Interviewer: The target is a bacterial protein containing a YgjP-like metallopeptidase domain. Its sequence is: MSNKEFKDRVLSWAKIINVNPKEIQIRKMKRKWASCSSNGRLSFNEELLCQSLEFIDYVIVHELLHLRYPTHNKMFKLMLDIYLKEAEKIK

The starting binder is a nanobody, numbered sequentially along its chain: QVQLQESGGGLVQPGGSLRLSCAASGSDDDYWTLGWYRQAPGKQREQVATILGPSLTSYADSVKGRFTISRDNAKNTVYLQMNSLKPEDTAVYYCNAYDLDSLEMDGNSWGQGTQVTVSS

Computed backbone of the complex, before any changes:
Amino acid sequence: MSNKEFKDRVLSWAKIINVNPKEIQIRKMKRKWASCSSNGRLSFNEELLCQSLEFIDYVIVHELLHLRYPTHNKMFKLMLDIYLKEAEKIK
Amino acid sequence: QVQLQESGGGLVQPGGSLRLSCAASGSDDDYWTLGWYRQAPGKQREQVATILGPSLTSYADSVKGRFTISRDNAKNTVYLQMNSLKPEDTAVYYCNAYDLDSLEMDGNSWGQGTQVTVSS
């Protein structure tokens, strides 16, 4: 998946979830697949672009949900499950 | 720390079936990726099947249509139903758990493995 295709996919998910990331970065990361800053900047490991679509969508939805739910509480996990089921439908 | 216990391996004839189980303990978090990997003698460990979250599955091409992964969230247990077994399925099968909350690239835990042998 190209950088442009990946960013377009992030923005498509952001529209579905109704959040607005301040910035989307693709960069080399040593320890994590992605991170979300308190300012709403999403950083994605460039190695993520070579993973399965299922894992890519998981990581994207996970990070976008942090823009609304800063912790992995029960609401975060419930909403994550709902959107991952939507990803299954649009395969 | 997640602890993984596999069971259900054994010796089976070609065309036969086995069901592997993997019980996960030591975590109160429902958002682990659980999966099955296998390693045949002289080969590298390869993915067989994974389940992400409650229902998002992925399979190796070599097992599609023959193997089914499923999850019982109440028991924190993942199953691998293996049908139409072939000699090339002979391997040690490992249960794997990945902590999806951490997004750490090294966030994997492994079971000790269970032997599956398919011979005529």

Where does it sit?

Designer: On a mostly helical surface. CDR3 pairs its backbone with the target's R31 and W33 and reaches its Y58, H62 and H72. CDR2 rests against target E54 and F55, and CDR1 against target K77 and L80. All structures here are computed, as is every verdict on whether a mutation helps, harms or preserves binding.

Interviewer: The binder's S102, in CDR3, only grazes target K32. What does S102V do?

Designer: It is predicted to impair binding, and the nanobody cannot be placed with confidence. So slight a contact doesn't explain that; perhaps branched valine suits the loop's shape less well.

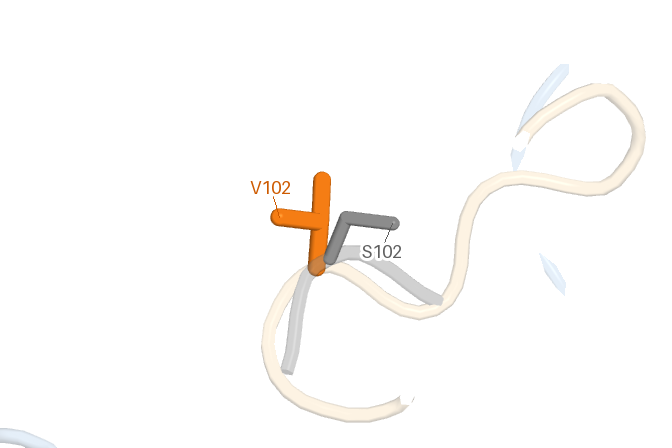
S102V, with no target residue near enough to draw; close-ups show old side chains in gray, new ones in orange and target residues in blue. Here and below, any dashes link polar atoms that lie close in one sampled model; the description keeps to bonds found in a majority of the models.

Interviewer: What about Y98F/L100W/M105R in CDR3? Y98 hydrogen-bonds to target W33, L100 leans on target Y58, and M105 lies along target R31, K32 and W33.

Designer: The calculation strongly disfavors it, and no reliable pose emerges. The design removes a hydroxyl, adds bulk and introduces a charge all at once, so the blame can't be assigned.

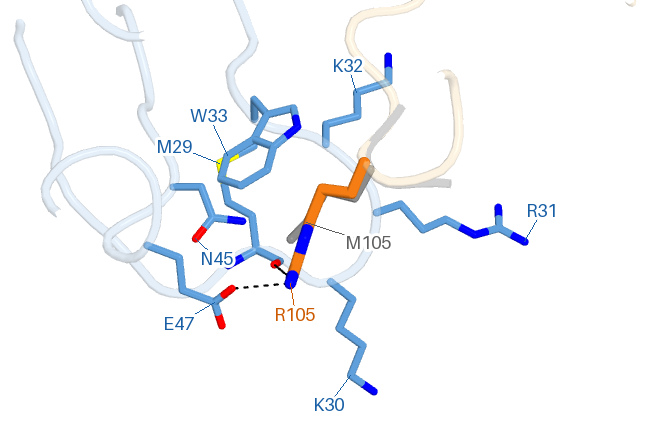
M105R beside target R31, K32, W33 and E47.

Interviewer: The binder's L103 pairs its backbone with target W33 and nestles against target V59, H62 and E63. How does L103W fare?

Designer: The modelled interaction gets much weaker, leaving the pose uncertain. Tryptophan's double ring may be too large to fit there while the backbone stays paired.

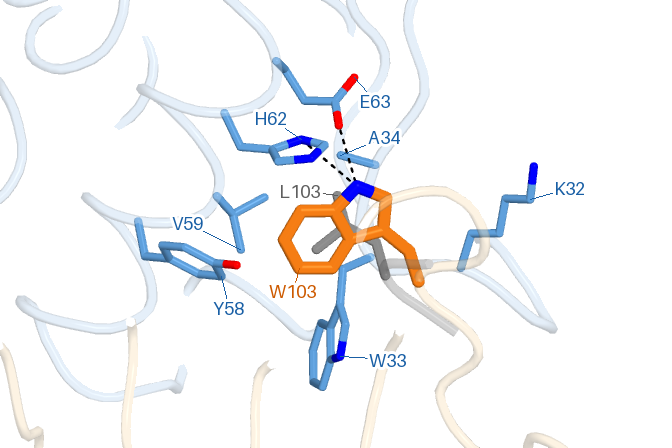
L103W among target W33, V59, H62 and E63.

Interviewer: And L100S/M105D? That replaces the leucine on target Y58 and the methionine along target R31 to W33.

Designer: It underperforms badly in silico, with no dependable placement. Both side chains become short and polar, which plausibly sacrifices packing, although their effects can't be separated.

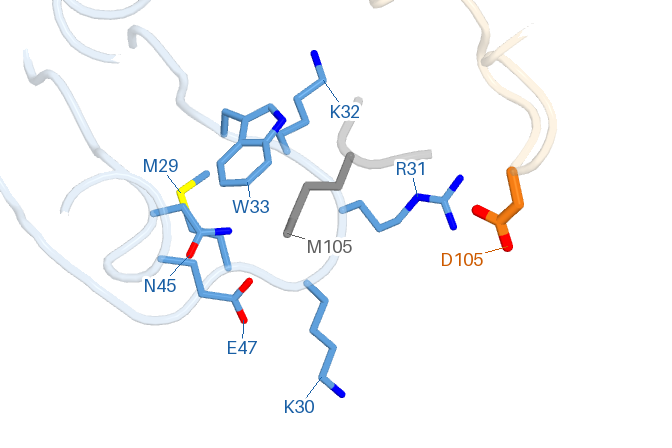
M105D laid onto the earlier design's pose, near target R31, K32, W33 and E47.

Interviewer: Take Y98R alone, replacing the tyrosine that hydrogen-bonds to target W33.

Designer: That is predicted to improve binding, and it becomes the current lead. Arginine only brushes target W33 and F55, but CDR2 gains contacts: P54 with target K85, L56 with target A87, and T57's backbone with target E88. The benefit may be indirect, through how the nanobody settles.

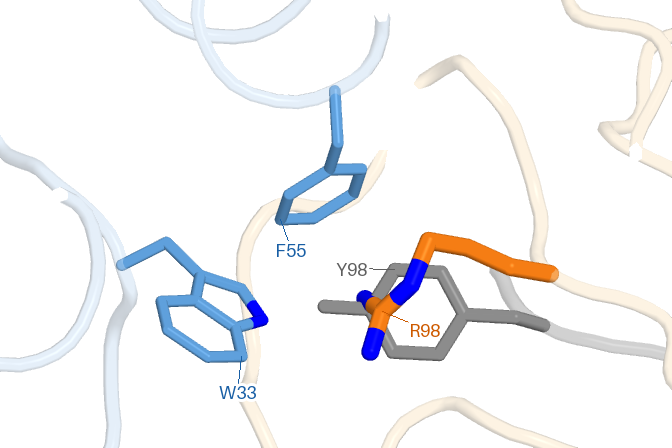
Y98R near target W33 and F55.

Interviewer: In that lead, CDR2's P54 rests on target D81 and K85. What happens with P54F?

Designer: The modelled interaction weakens sharply. Phenylalanine finds no lasting contact, and the binder's Y31, L52 and L56 lose their packing on target D81, F55 and A87, respectively. A large hydrophobic ring probably suits this charged patch poorly.

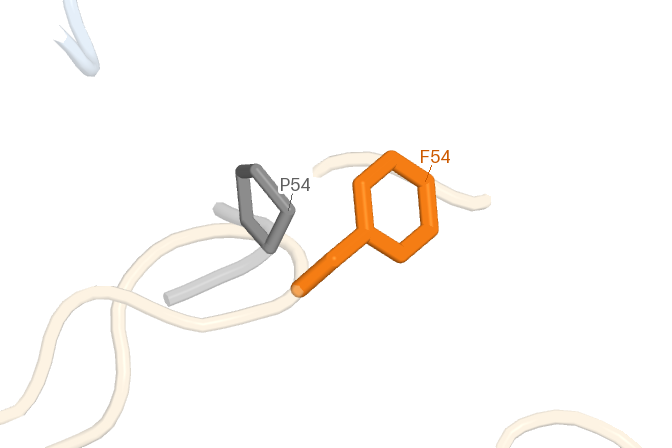
P54F, with the old binder laid onto the new pose and no target residue near enough to draw.

Interviewer: How about T33N/T57Y? T33, in CDR1, has no persistent contact, while T57's backbone bonds to target E88 and K91.

Designer: The pair is favored by the calculation and carried forward. N33 packs against and hydrogen-bonds to target Y58, and Y57 keeps the backbone bonds. The binder's S55 now engages target K85 and its L56 reaches target L84, though its Y31 and P54 each give up some packing. Asparagine's longer polar reach may help, but either mutation could be responsible.

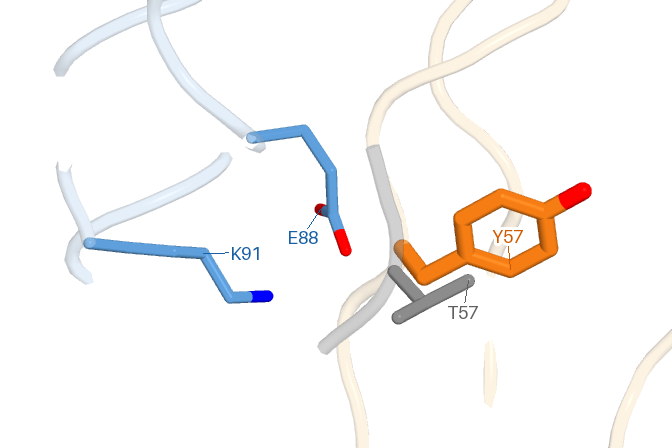
T57Y beside target E88 and K91.

Interviewer: In CDR2, L52 sits against target E54 and F55, and S55 hydrogen-bonds to the backbone of target K85. What of L52R/S55Y?

Designer: Predicted binding falls steeply, and no trustworthy pose remains. Arginine puts a charge against an aromatic surface, while tyrosine may crowd the helix that serine approaches closely. Either could be costly.

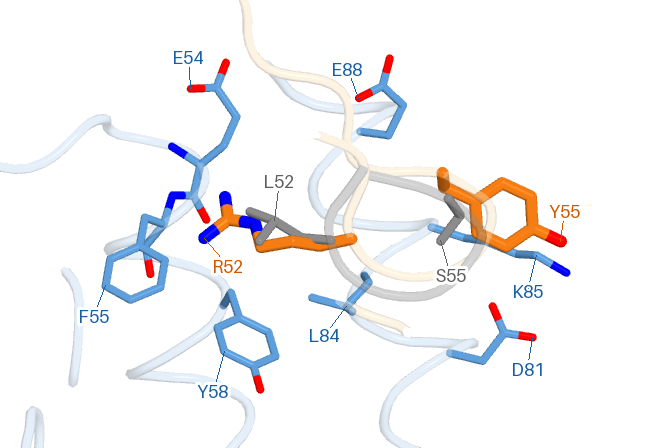
L52R/S55Y laid onto the earlier design's pose, near target E54, F55, Y58 and K85.

Interviewer: CDR1's Y31 lies against target K77. What does Y31E change?

Designer: The calculation rates it about level, so the current lead stays. Glutamate might seem a natural partner for lysine, yet it makes no consistent contact. The tyrosine's packing apparently contributes little.

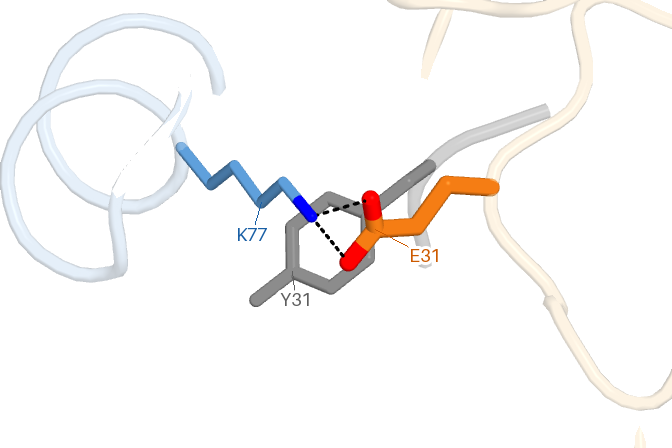
Y31E near target K77.

Interviewer: Suppose the serine bonded to target K85 changes alone, as S55L?

Designer: That is heavily disfavored by the calculation. Leucine still touches target K85 but cannot make the hydroxyl's hydrogen bond. The binder's L56 also leaves target A87, and its Y57 and D101 lose backbone bonds to target E88 and H72. A small polar residue seems to help seat the whole nanobody.

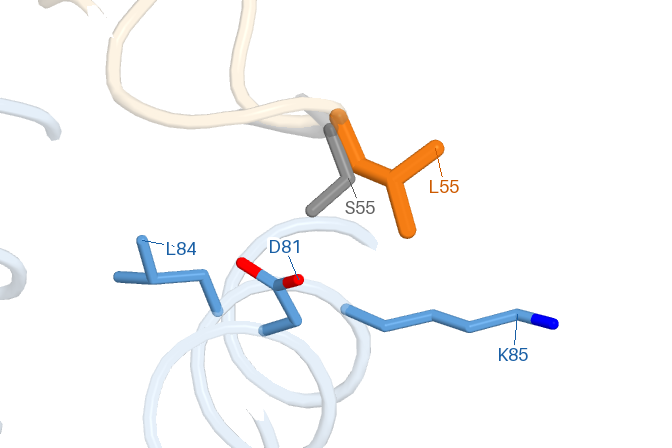
S55L beside target D81, L84 and K85.

Interviewer: The binder's Y57 bonds to target E88 and K91 through its backbone. What does Y57A give?

Designer: A much weaker modelled interaction. Alanine merely skims target E54 and K91, and those backbone bonds disappear, as do the binder's hydrogen bonds from N33 to target Y58 and S55 to target K85. Threonine and tyrosine both support the backbone bonds, so a side chain larger than alanine may be needed to position the loop.

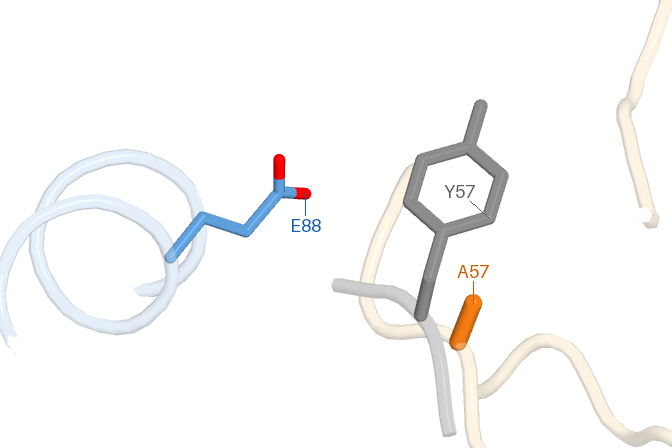
Y57A near target E88.

Interviewer: The binder's P54 now rests on target D81. How does P54K compare?

Designer: It outperforms the current lead in silico and replaces it. Lysine makes only glancing contact with target D81, so the contacts don't explain the gain. A flexible positive side chain near an acid is plausibly a better match than proline or phenylalanine.

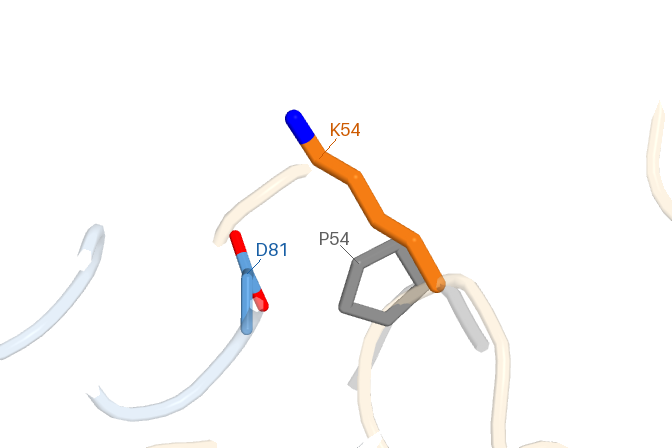
P54K near target D81.

Interviewer: Consider L100I/L103Y. L100 touches target Y58 and L80, while L103 pairs with target W33 and contacts target A34, Y58, V59, H62 and E63.

Designer: Predicted binding is essentially unchanged, and neither mutation is kept. I100 retains the packing and adds a backbone bond to target H62, as the binder's D101 loses one. Y103 hydrogen-bonds to target E63 but gives up the W33 pairing and some packing. Gains and losses may cancel. In this combination, the site accommodates a ring smaller than tryptophan's.

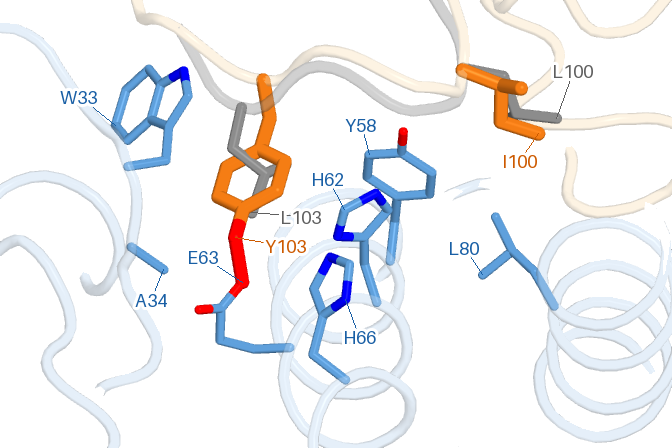
L100I/L103Y among target W33, Y58, H62, E63 and L80.

Interviewer: What about L52F/G53L/M105K? L52 contacts target E54, F55 and Y58, G53 hardly reaches target L84, and M105 runs along target R31 to W33.

Designer: The modelled interaction gets stronger, making this the current lead. F52 keeps the same partners, L53 packs against target L80, D81 and L84, and K105 preserves methionine's contacts while adding a salt bridge to target E47. The binder's K54 and S55 gain hydrogen bonds to target D81, although its L100 lets go of target L80 and the bond to Y58, and its S58 loses a bond to target S52. Both the filled space and the charge pair could help; neither is isolated.

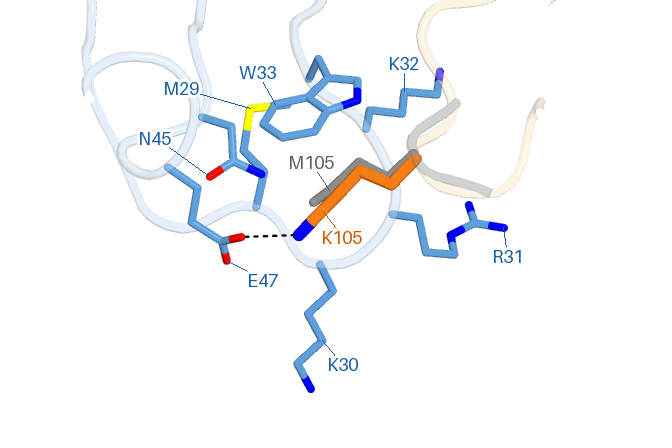
M105K beside target R31, K32, W33 and E47.

Interviewer: And S55D/L100S/K105L? S55 bonds to target D81, L100 now lies against target H72 and K77, and K105 has that salt bridge.

Designer: It is predicted to impair binding severely, and the pose becomes unreliable. Aspartate would face another acid, serine offers little packing, and leucine cannot pair with target E47. Any of these could contribute.

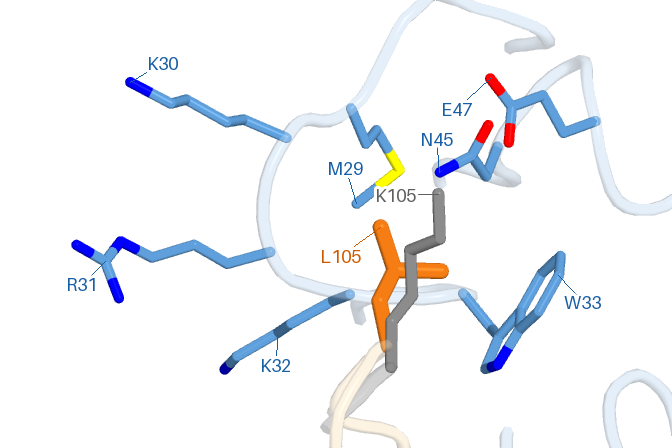
K105L near target R31, K32, W33 and E47.

Interviewer: CDR2's L56 sits among target E54, L84, A87 and E88. What does L56W do?

Designer: It underperforms by a wide margin in silico. Tryptophan touches the same residues, and the binder's L100 regains target Y58, but its S55 loses the backbone bond to target D81 and packing on target L84. The larger ring may push the neighboring part of CDR2 off the helix.

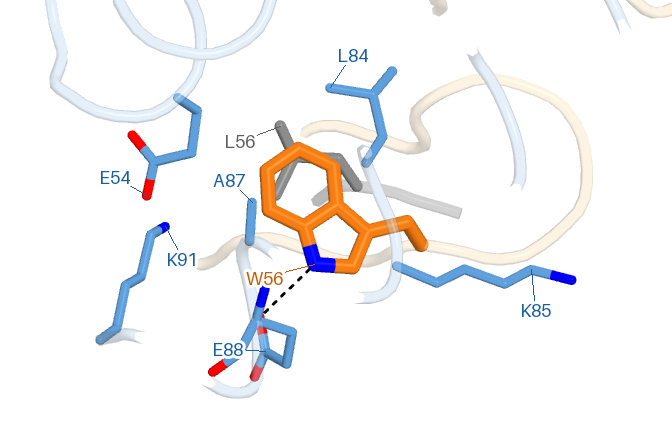
L56W among target E54, L84, A87 and E88.

Interviewer: CDR3's E104 leans on target K32. How does E104D fare?

Designer: The calculation sees no real difference, so glutamate stays. Aspartate only lightly touches target R31, K32 and W33. It keeps a negative charge near basic residues, and the extra reach seems dispensable.

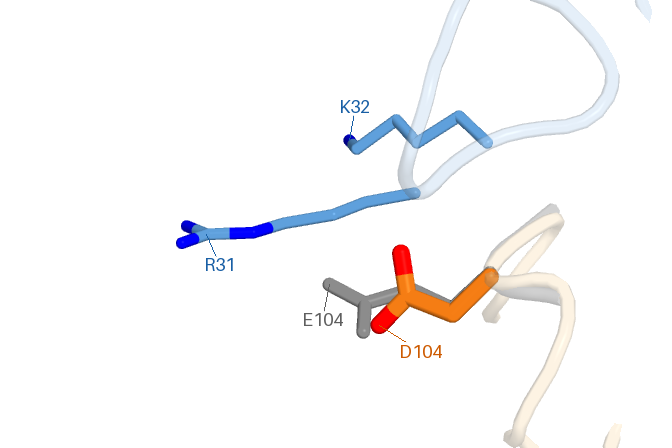
E104D near target R31 and K32.

Interviewer: The binder's L100 packs against target H72 and K77, with a backbone bond to target H62. What happens with L100F?

Designer: The modelled interaction holds roughly steady, and the current lead remains. Phenylalanine additionally reaches target F76 and L80 and makes a backbone bond to target Y58, but the binder's S55 loses its backbone bond to target D81. The extra contacts may be offset by that shift.

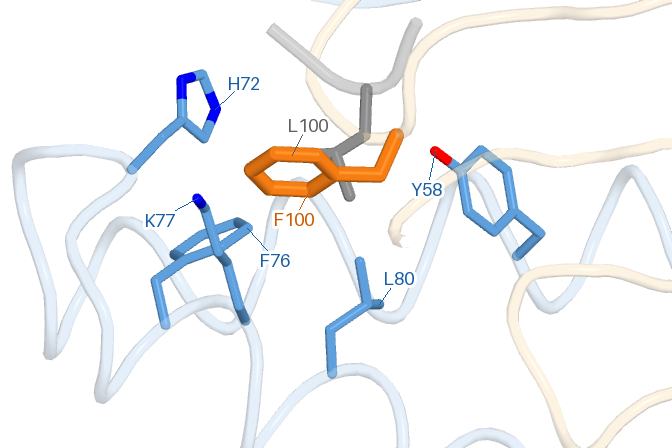
L100F among target Y58, H72, F76, K77 and L80.

Interviewer: Which design comes out best overall?

Designer: The one carrying T33N/L52F/G53L/P54K/T57Y/Y98R/M105K. It is predicted to bind far better than the start, with a confidently modelled interface. Its sequence is: QVQLQESGGGLVQPGGSLRLSCAASGSDDDYWNLGWYRQAPGKQREQVATIFLKSLYSYADSVKGRFTISRDNAKNTVYLQMNSLKPEDTAVYYCNARDLDSLEKDGNSWGQGTQVTVSS

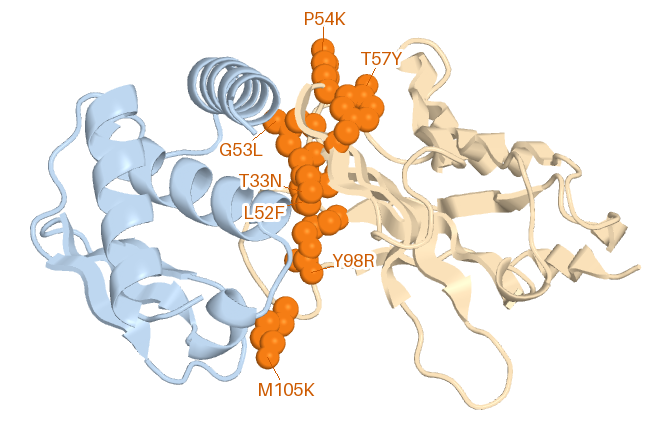
The final complex, with the target pale blue, the binder pale orange and side chains that differ from the start as orange spheres.

Interviewer: So what does this target want from a binder?

Designer: The predictions favor a grip shared by CDR2 and CDR3. In CDR2, that means hydrophobic F52 against target F55 and Y58, with L53 and L56 around target L84. Lysine suits binder position 54, small polar serine at 55 bonds to target D81, and Y57 has its backbone against target E88 and K91. From CDR1, N33 bonds to target Y58.

In CDR3, they favor arginine at 98, leucine at 103 and lysine at 105, with the latter two backbones paired to target W33 and R31 and the lysine reaching target E47. Support for binder positions 33, 52, 53 and 105 comes only from combined mutations. Position 100 tolerates leucine, phenylalanine or, in combination, isoleucine, while 31 and 104 show some latitude.

They disfavor tryptophan at binder positions 56 and 103, phenylalanine at 54, leucine at 55, alanine at 57 and valine at 102. Added bulk appears useful only where there is room for it without disturbing the loops' backbone hydrogen bonds.